The target was tRNA (cytidine(34)-2'-O)-methyltransferase from Pseudomonadota.

Target sequence: MFHVVLVHPEIPPNTGNAIRLAANTGVQLHLVRPLGFELEDAKLRRAGLDYHEWASVKVHDDLGAAIAATGAAADRVFAFTTRGSRLFGTATFQAGDVFVFGSETAGLPPAIRDAFPPDQRLRLPMRPGQRSLNLSNSVAVVVFEAWRQAGYAGGL

Starting minibinder sequence: QSIREKLLERLDEIASRHFKRFIYYFDKIEKAEEEGAPEGEIETLKTQADIWNAKSNTVLEMIEALQ

Predicted complex (target, then binder):
């Protein structure tokens, strides 16, 4: 239904949480290399995922390959960044939309972030003076908002 | 080091071996799909991936029970 892309994810538990989220919500999860861990990493293994949860994962060598695999039009790809000019809740999402997130420590590389039009650079709201949400929490918030807009299609 | 700690280390080694076998088959499935391998070959690989993932998860459950 939707696509989630994690660019250069670094922390195995966050990726494990995203894999489970994707299985639970029906989103297609894409990981863009380099990864800050191996798939055999003990912390990722400790997520205890079953095969069906793992089967929701695609791994790509670059963001362009990930976006191409989704088949989405360029104007349906959204970058989520604390530097986004647009609150994510003001966007209308539709089936096939692609949500792009950066690494835990550095976010999206500036060259990638700045390649998105301003109206496709979305942010989650935060109270003043607070640190950014954890990557897996940010992904969950965005996915469930998009799913809400789709009437929770496929959910019970 | 306690007996419990030694047991947990041994279970983690076993879980690691099973999980590495799962990853091996997981990677083979992706390659086979990209190359257009016969459906029967892909189904055999998926069965192996399921087996090794389930074995790894069973050991992880034992580890959790001992903590």
């Amino acid at each position: 239904m939707f696509h989630v892309v994690l660019v250069h994810p670094e922390i195995p538990p966050n990726t494990g949480n995203a894999i489970r989220l994707a299985a639970n919500t029906g989103v297609q999860l894409h990981l863009v290399r380099p990864l800050g861990f191996e798939l055999e990493d003990a912390k990722l293994r400790r997520a205890g995922l079953d095969y069906h949860e793992w089967a929701s994962v695609k791994v790509h060598d670059d963001l362009g390959a990930a976006i191409a695999a989704t088949g989405a039009a360029a104007d349906r790809v959204f970058a989520f960044t604390t530097r986004g000019s647009r609150l994510f809740g003001t966007a209308t999402f539709q089936a096939g939309d692609v949500f792009v997130f950066g690494s835990e420590t550095a976010g999206l590389p500036p060259a990638i972030r700045d390649a998105f039009p301003p109206d496709q650079r979305l942010r989650l709201p935060m109270r003043p003076g607070q640190r950014s949400l954890n990557l897996s929490n940010s992904v969950a918030v965005v996915v469930f908002e998009a799913w809400r807009q789709a009437g929770y299609a496929g959910g019970l | 080091q306690s007996i419990r700690e030694k047991l947990l280390e041994r279970l983690d080694e076993i879980a690691s071996r099973h999980f590495k076998r799962f990853i091996y088959y997981f990677d083979k499935i992706e390659k086979a799909e990209e190359e257009g391998a016969p459906e029967g070959e892909i189904e055999t690989l998926k069965t192996q991936a399921d087996i090794w993932n389930a074995k790894s998860n069973t050991v992880l459950e034992m580890i959790e029970a001992l903590q």

All structures and effects reported here came from computational predictions of the complex, not from measurements.

## Mutant 1: A15E

A15E put a glutamate on the binder's first helix, where alanine had only grazed target R45. The mutant ranked worse than the starting design and was set aside. It could not be placed reliably on the target, so the cause was unclear, but a nearby arginine was evidently not enough to make an acidic side chain useful here.

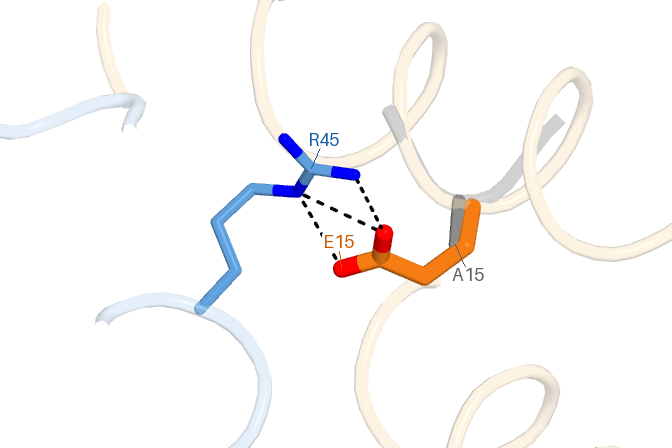
A15E beside target R45, with the old side chain in gray, the new one in orange and the target residue in blue. Each close-up shows one of several predicted models, with close polar atoms joined by dashes; the text counts only contacts that most of the models share.

## Mutant 2: I29T and K46R

This mutant changed both binder helices near target Y51: I29T replaced an isoleucine that lay against the tyrosine, and K46R a lysine that just reached it. The pair was predicted to impair binding relative to the starting design. The new contacts were uncertain. The smaller, more polar threonine may have covered the ring less well, although neither mutation was tested alone.

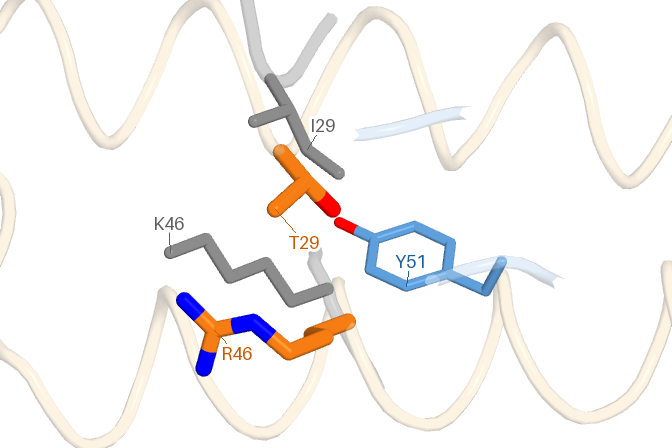
I29T and K46R with target Y51.

## Mutant 3: N57M

On the binder's second helix, N57M replaced an asparagine that rested on target G48 and hydrogen-bonded to the backbone of target L49. The mutant was predicted to bind worse than the starting design. No dependable pose emerged, but methionine lacks asparagine's amide, so loss of the backbone hydrogen bond was a plausible cause.

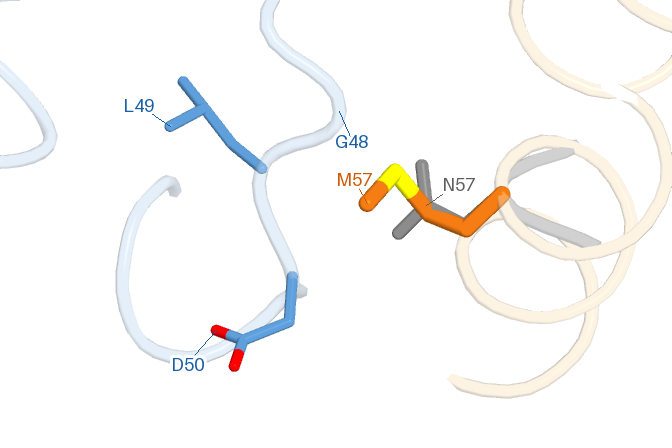
N57M laid onto the earlier design's pose, with target G48, L49 and D50.

## Mutant 4: A49I

A49I enlarged a second-helix alanine that sat against target Y51. This mutation was predicted to weaken binding, and the starting design remained the best design so far. Where the isoleucine would sit was unresolved. Its branched side chain may have been too bulky for a space that accommodated a methyl group.

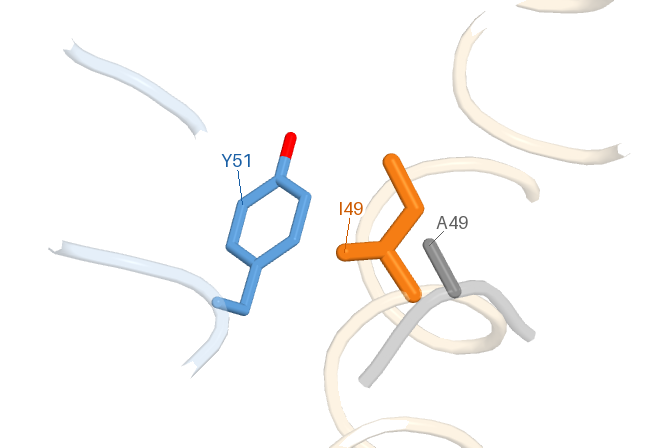
A49I superimposed on the earlier design's pose, beside target Y51.

## Mutant 5: D12Q

Binder D12, on the first helix, formed salt bridges with target R45 and R46, and D12Q exchanged it for a neutral amide. The mutant ranked worse than the starting design. Its modelled complex was too uncertain to read contacts from, though the likely cost was the negative charge that had paired with both arginines.

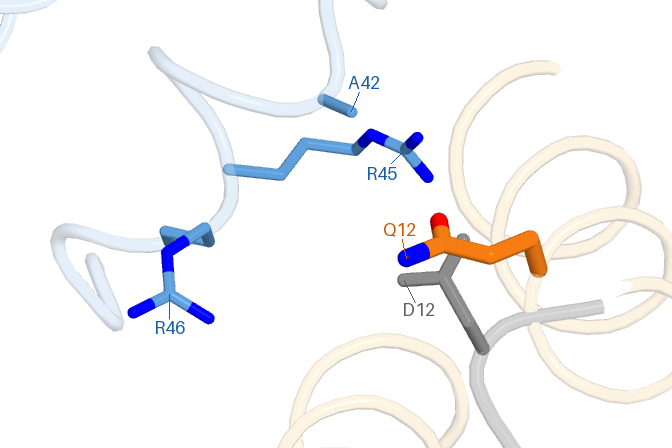
D12Q with target A42, R45 and R46.

## Mutant 6: D27L

D27L put a leucine on the binder's first helix in place of an aspartate that had no consistent contact with the target. It was predicted to improve binding greatly over the starting design, and the mutant became the best design so far.

The leucine packed against target L39. Elsewhere, binder A15 settled onto target R45, binder I23 reached target W54 and binder F26 reached target V57, while binder I29 left target Y51. A nonpolar side chain probably suited the target's leucine better than a carboxylate, which is costly to shield from water, and so extended the hydrophobic face of the helix.

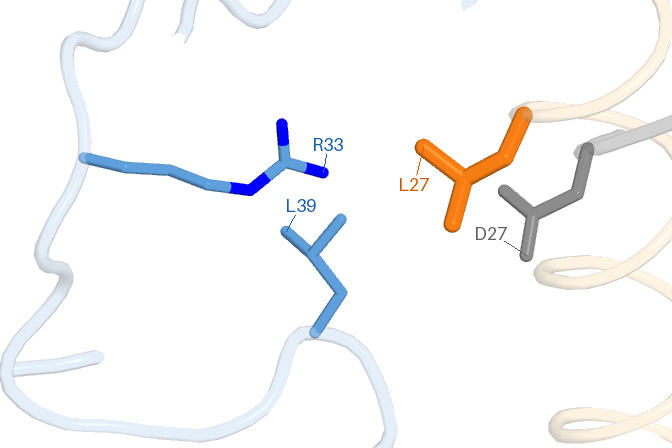
D27L with target R33 and L39.

## Mutant 7: K46E and A49Q

With D27L carried forward, K46E and A49Q changed two second-helix residues that both now lay against target Y51. This mutant ranked far worse than the best design so far and gave no trustworthy pose. Glutamine may have crowded the tyrosine, as suspected for A49I, but the charge reversal at binder position 46 could also have been responsible.

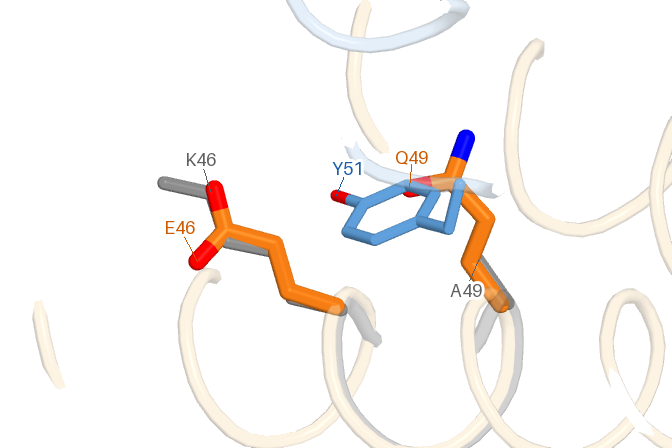
K46E and A49Q laid onto the earlier design's pose, with target Y51.

## Mutant 8: S16D and D50Q

S16D replaced a first-helix serine that brushed target R45, and D50Q a second-helix aspartate that leaned on target Y51. Together they were predicted to strengthen binding, and both joined D27L in the best design so far.

Binder D16 made only glancing contact with target E40 and R45, while binder Q50 stayed on target Y51. Farther along the first helix, binder E30 gained a salt bridge with target K58. A negative charge near the arginine or a neutral side chain against the tyrosine might have helped, but their contributions could not be separated.

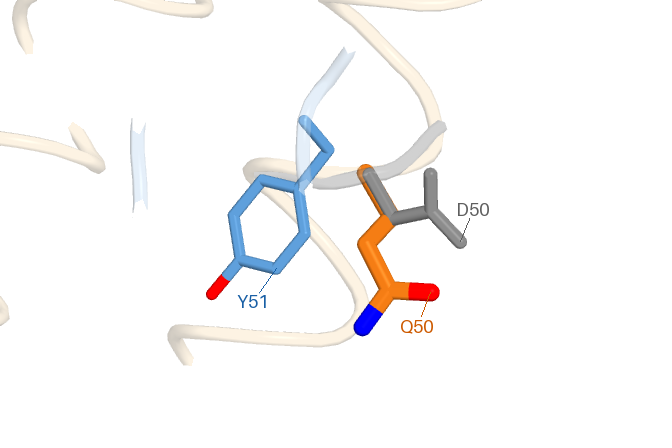
D50Q beside target Y51.

## Mutant 9: I23R

I23R introduced a long, charged side chain into the binder's first helix, where isoleucine had nestled among target L39, E40 and W54. The mutant was predicted to bind far worse than the best design so far.

The arginine still touched target L39 and E40, but it lost W54 and formed no salt bridge with E40. Binder K20 and F22 lost contact with target E40 and Y51, respectively. Binder F26 shifted from target V57 to Y51 and A55, and binder I29 returned to target Y51. These changes suggested that compact, nonpolar isoleucine had helped to seat the whole helix.

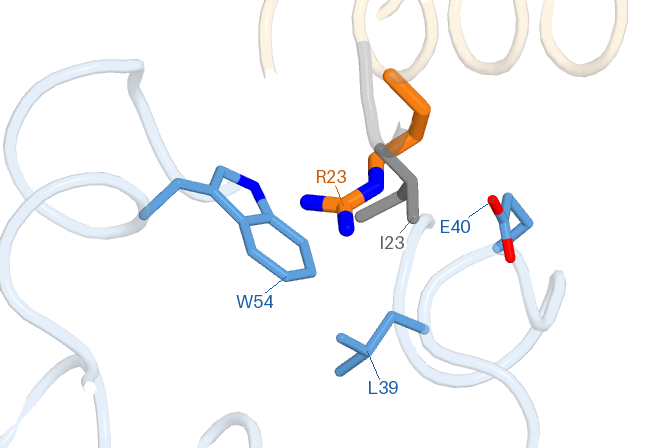
I23R with target L39, E40 and W54.

## Mutant 10: F26N

Binder F26, on the first helix, covered target W54, V57 and V59, and F26N swapped its ring for a small polar amide. The mutation was predicted to impair binding severely and was not kept. Although the mutant's placement was uncertain, asparagine probably had neither the reach nor the nonpolar surface to cover this patch.

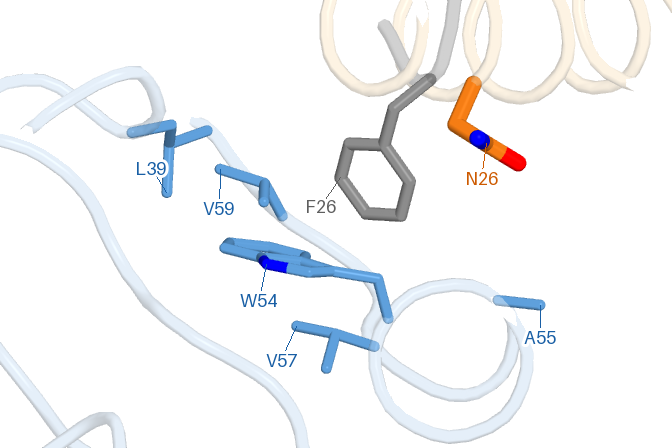
F26N with target L39, W54, A55, V57 and V59.

## Mutant 11: F26M

F26M replaced the same binder ring, lying across target W54, V57 and V59, with a flexible nonpolar side chain. It ranked far worse than the best design so far. Methionine retained only target W54, while binder F22 lost target Y51 and binder E30 lost its salt bridge with target K58. Hydrophobicity alone seemed insufficient: spanning the tryptophan and valines probably required the breadth of a ring.

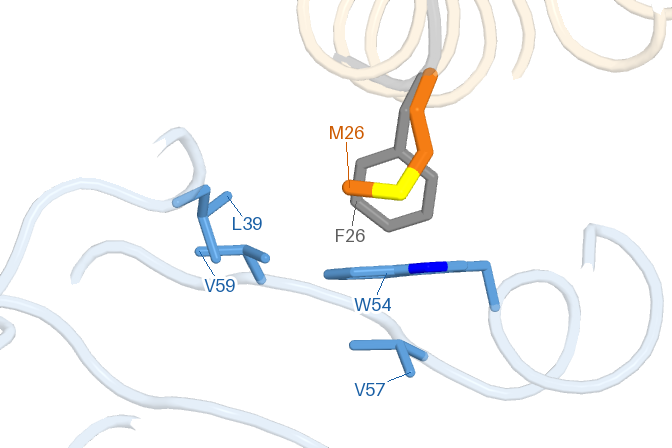
F26M with target L39, W54, V57 and V59.

## Mutant 12: F26W and N53W

F26W enlarged the binder ring facing target W54, V57 and V59. N53W replaced a second-helix asparagine that touched target D50 and Y51 and hydrogen-bonded to the backbone of target L49 and Y51. The pair was predicted to weaken binding greatly and was dropped.

Binder W26 kept the phenylalanine's partners and added a hydrogen bond to the backbone of target W54. Binder W53 lay against target L49, D50 and Y51, keeping the backbone bond to L49 but not to Y51. Binder N57 lost its hold on target G48 and L49. Bulk at position 53 may have disturbed the fit along this target loop, though a cost from F26W could not be excluded.

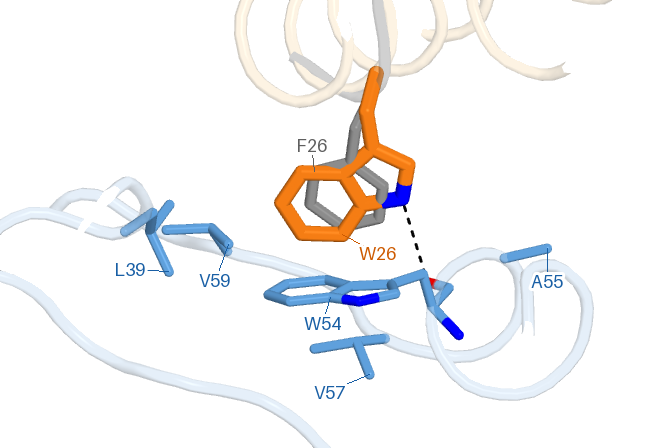
F26W with target L39, W54, A55, V57 and V59.

## Mutant 13: Q50L

Q50L made the second-helix side chain resting on target Y51 nonpolar. The mutant ranked about the same as the best design so far, so glutamine stayed. Leucine contacted the same tyrosine, which suggested that either neutral side chain could supply the packing and that the amide was not essential.

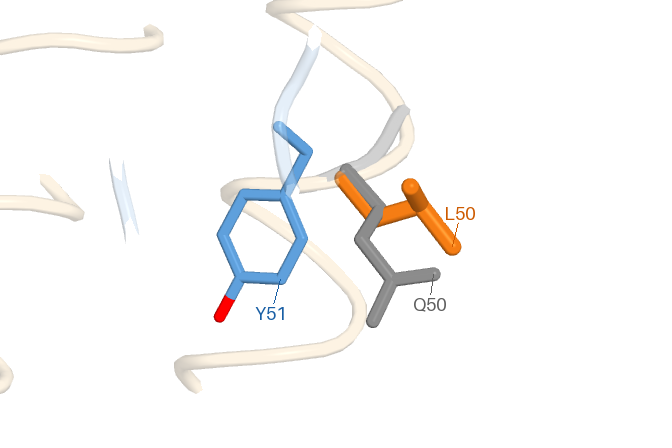
Q50L beside target Y51.

## Mutant 14: I23G

I23G removed the first-helix side chain that contacted target L39, E40 and W54. Binding was predicted to be far worse than for the best design so far. Glycine made no lasting contact with the target, and a new contact between binder F26 and target L39 did not compensate. The mutation probably left a gap in the interface, and glycine may also have loosened the helix.

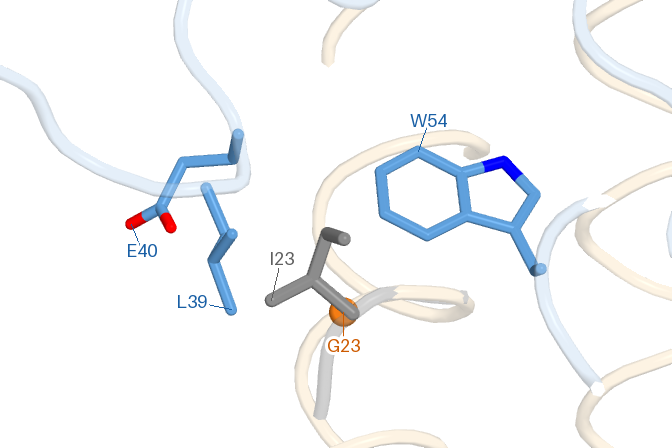
I23G with target L39, E40 and W54.

## Mutant 15: F22V and I23H

F22V shortened a first-helix residue lying against target Y51 and W54, while I23H put a polar ring at the adjacent position, which faced target L39, E40 and W54. The mutant ranked far worse than the best design so far. Its contacts could not be assigned with confidence. Either mutation, or both, may have reduced the nonpolar cover around the target's tryptophan.

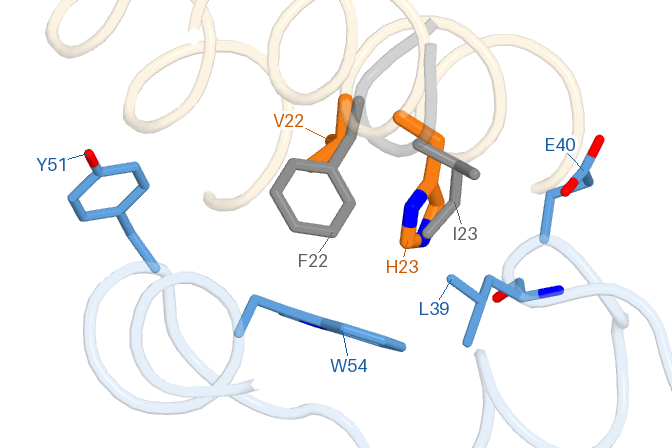
F22V and I23H with target L39, E40, Y51 and W54.

## Mutant 16: F19Q

F19Q replaced a first-helix phenylalanine that spanned target E40, R45 and W54. The mutation was predicted to impair binding and was not carried forward. Glutamine touched only target R45, and binder E30 traded its salt bridge with target K58 for packing against target V59. The aromatic ring probably mattered because it could meet the tryptophan and the nonpolar stems of both charged residues at once.

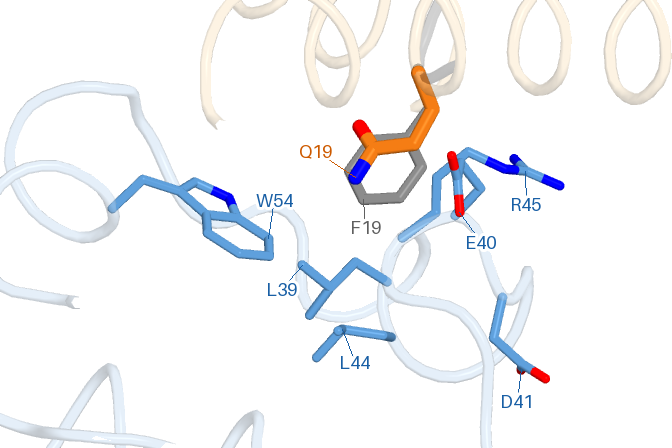
F19Q with target L39, E40, D41, L44, R45 and W54.

## Mutant 17: I23H and N57E

I23H altered the binder's contact with target L39, E40 and W54, and N57E replaced the asparagine that sat on target G48 and bonded to the backbone of target L49. The combination was predicted to bind much worse than the best design so far, and no reliable arrangement of the complex was found. Histidine may have fitted the nonpolar site poorly, and charged glutamate cannot donate a side-chain hydrogen bond as asparagine can. Neither effect was isolated.

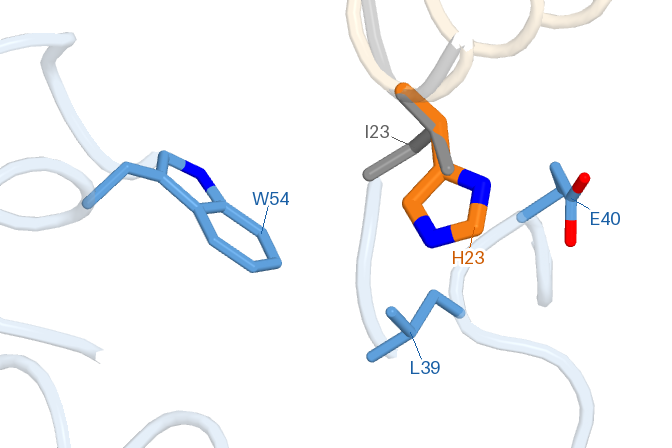
I23H laid onto the earlier design's pose, with target L39, E40 and W54.

## Mutant 18: E30Q

E30Q neutralized a first-helix glutamate that lay along target K58, formed a salt bridge with it and hydrogen-bonded to the backbone of target V59. The mutation was predicted to improve binding over the best design so far and was kept.

Glutamine gave up the salt bridge but preserved the packing and the backbone bond, and binder L27 gained contact with target V59. A neutral amide may have been easier to bury against this target strand than a carboxylate.

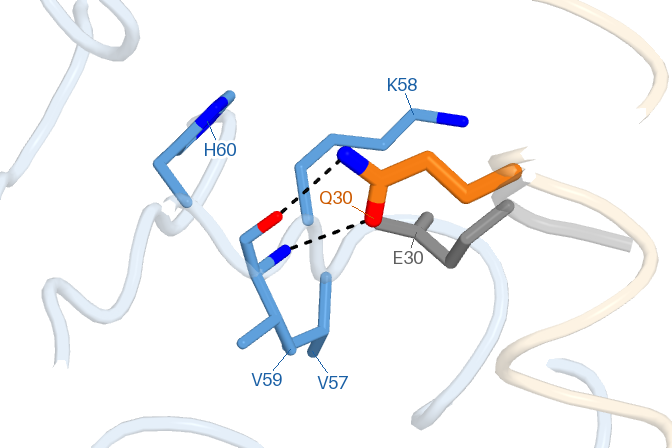
E30Q with target V57, K58, V59 and H60.

## The final design and what the predictions favored

The best design overall was mutant 18, which carried S16D, D27L, E30Q and D50Q. It ranked far better than the starting design, and its interface was predicted with confidence.

Final sequence: QSIREKLLERLDEIADRHFKRFIYYFLKIQKAEEEGAPEGEIETLKTQAQIWNAKSNTVLEMIEALQ

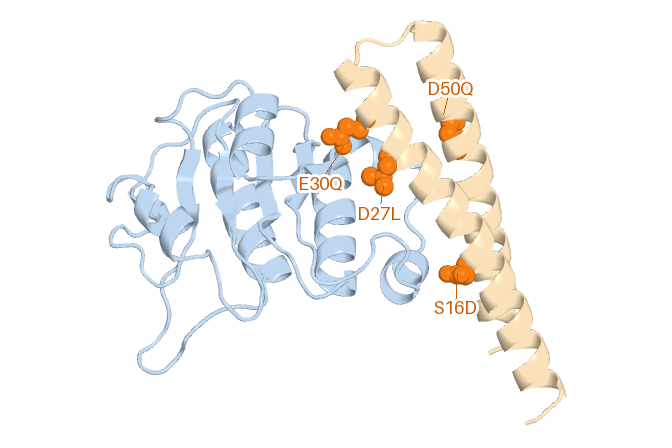
The whole final complex, with the target in pale blue, the binder in pale orange and the side chains that differ from the start as orange spheres.

The predictions favored a nonpolar face on the binder's first helix, built around target W54 and reaching target L39, V57 and V59. That meant phenylalanine at binder positions 19 and 26, isoleucine at 23 and leucine at 27. Binder F22 also lay on the tryptophan, though it was never changed alone. At one end of this face, an acidic residue at 12 suited target R45 and R46. At the other, a neutral amide at 30 met the backbone of target V59, while binder E33 paired with target K58.

On the second helix, the predictions favored asparagines at 53 and 57 to bond with the target's loop backbone at L49 and Y51, although position 53 was changed only in a pair. Against target Y51, they preferred a small alanine at binder position 49 and accepted glutamine or leucine at 50.

The changes to avoid, by these predictions, were adding charge or removing the side chain at binder position 23, giving up the rings at 19 or 26, neutralizing 12, placing glutamate at 15, adding bulk at 49 and losing the amide at 57.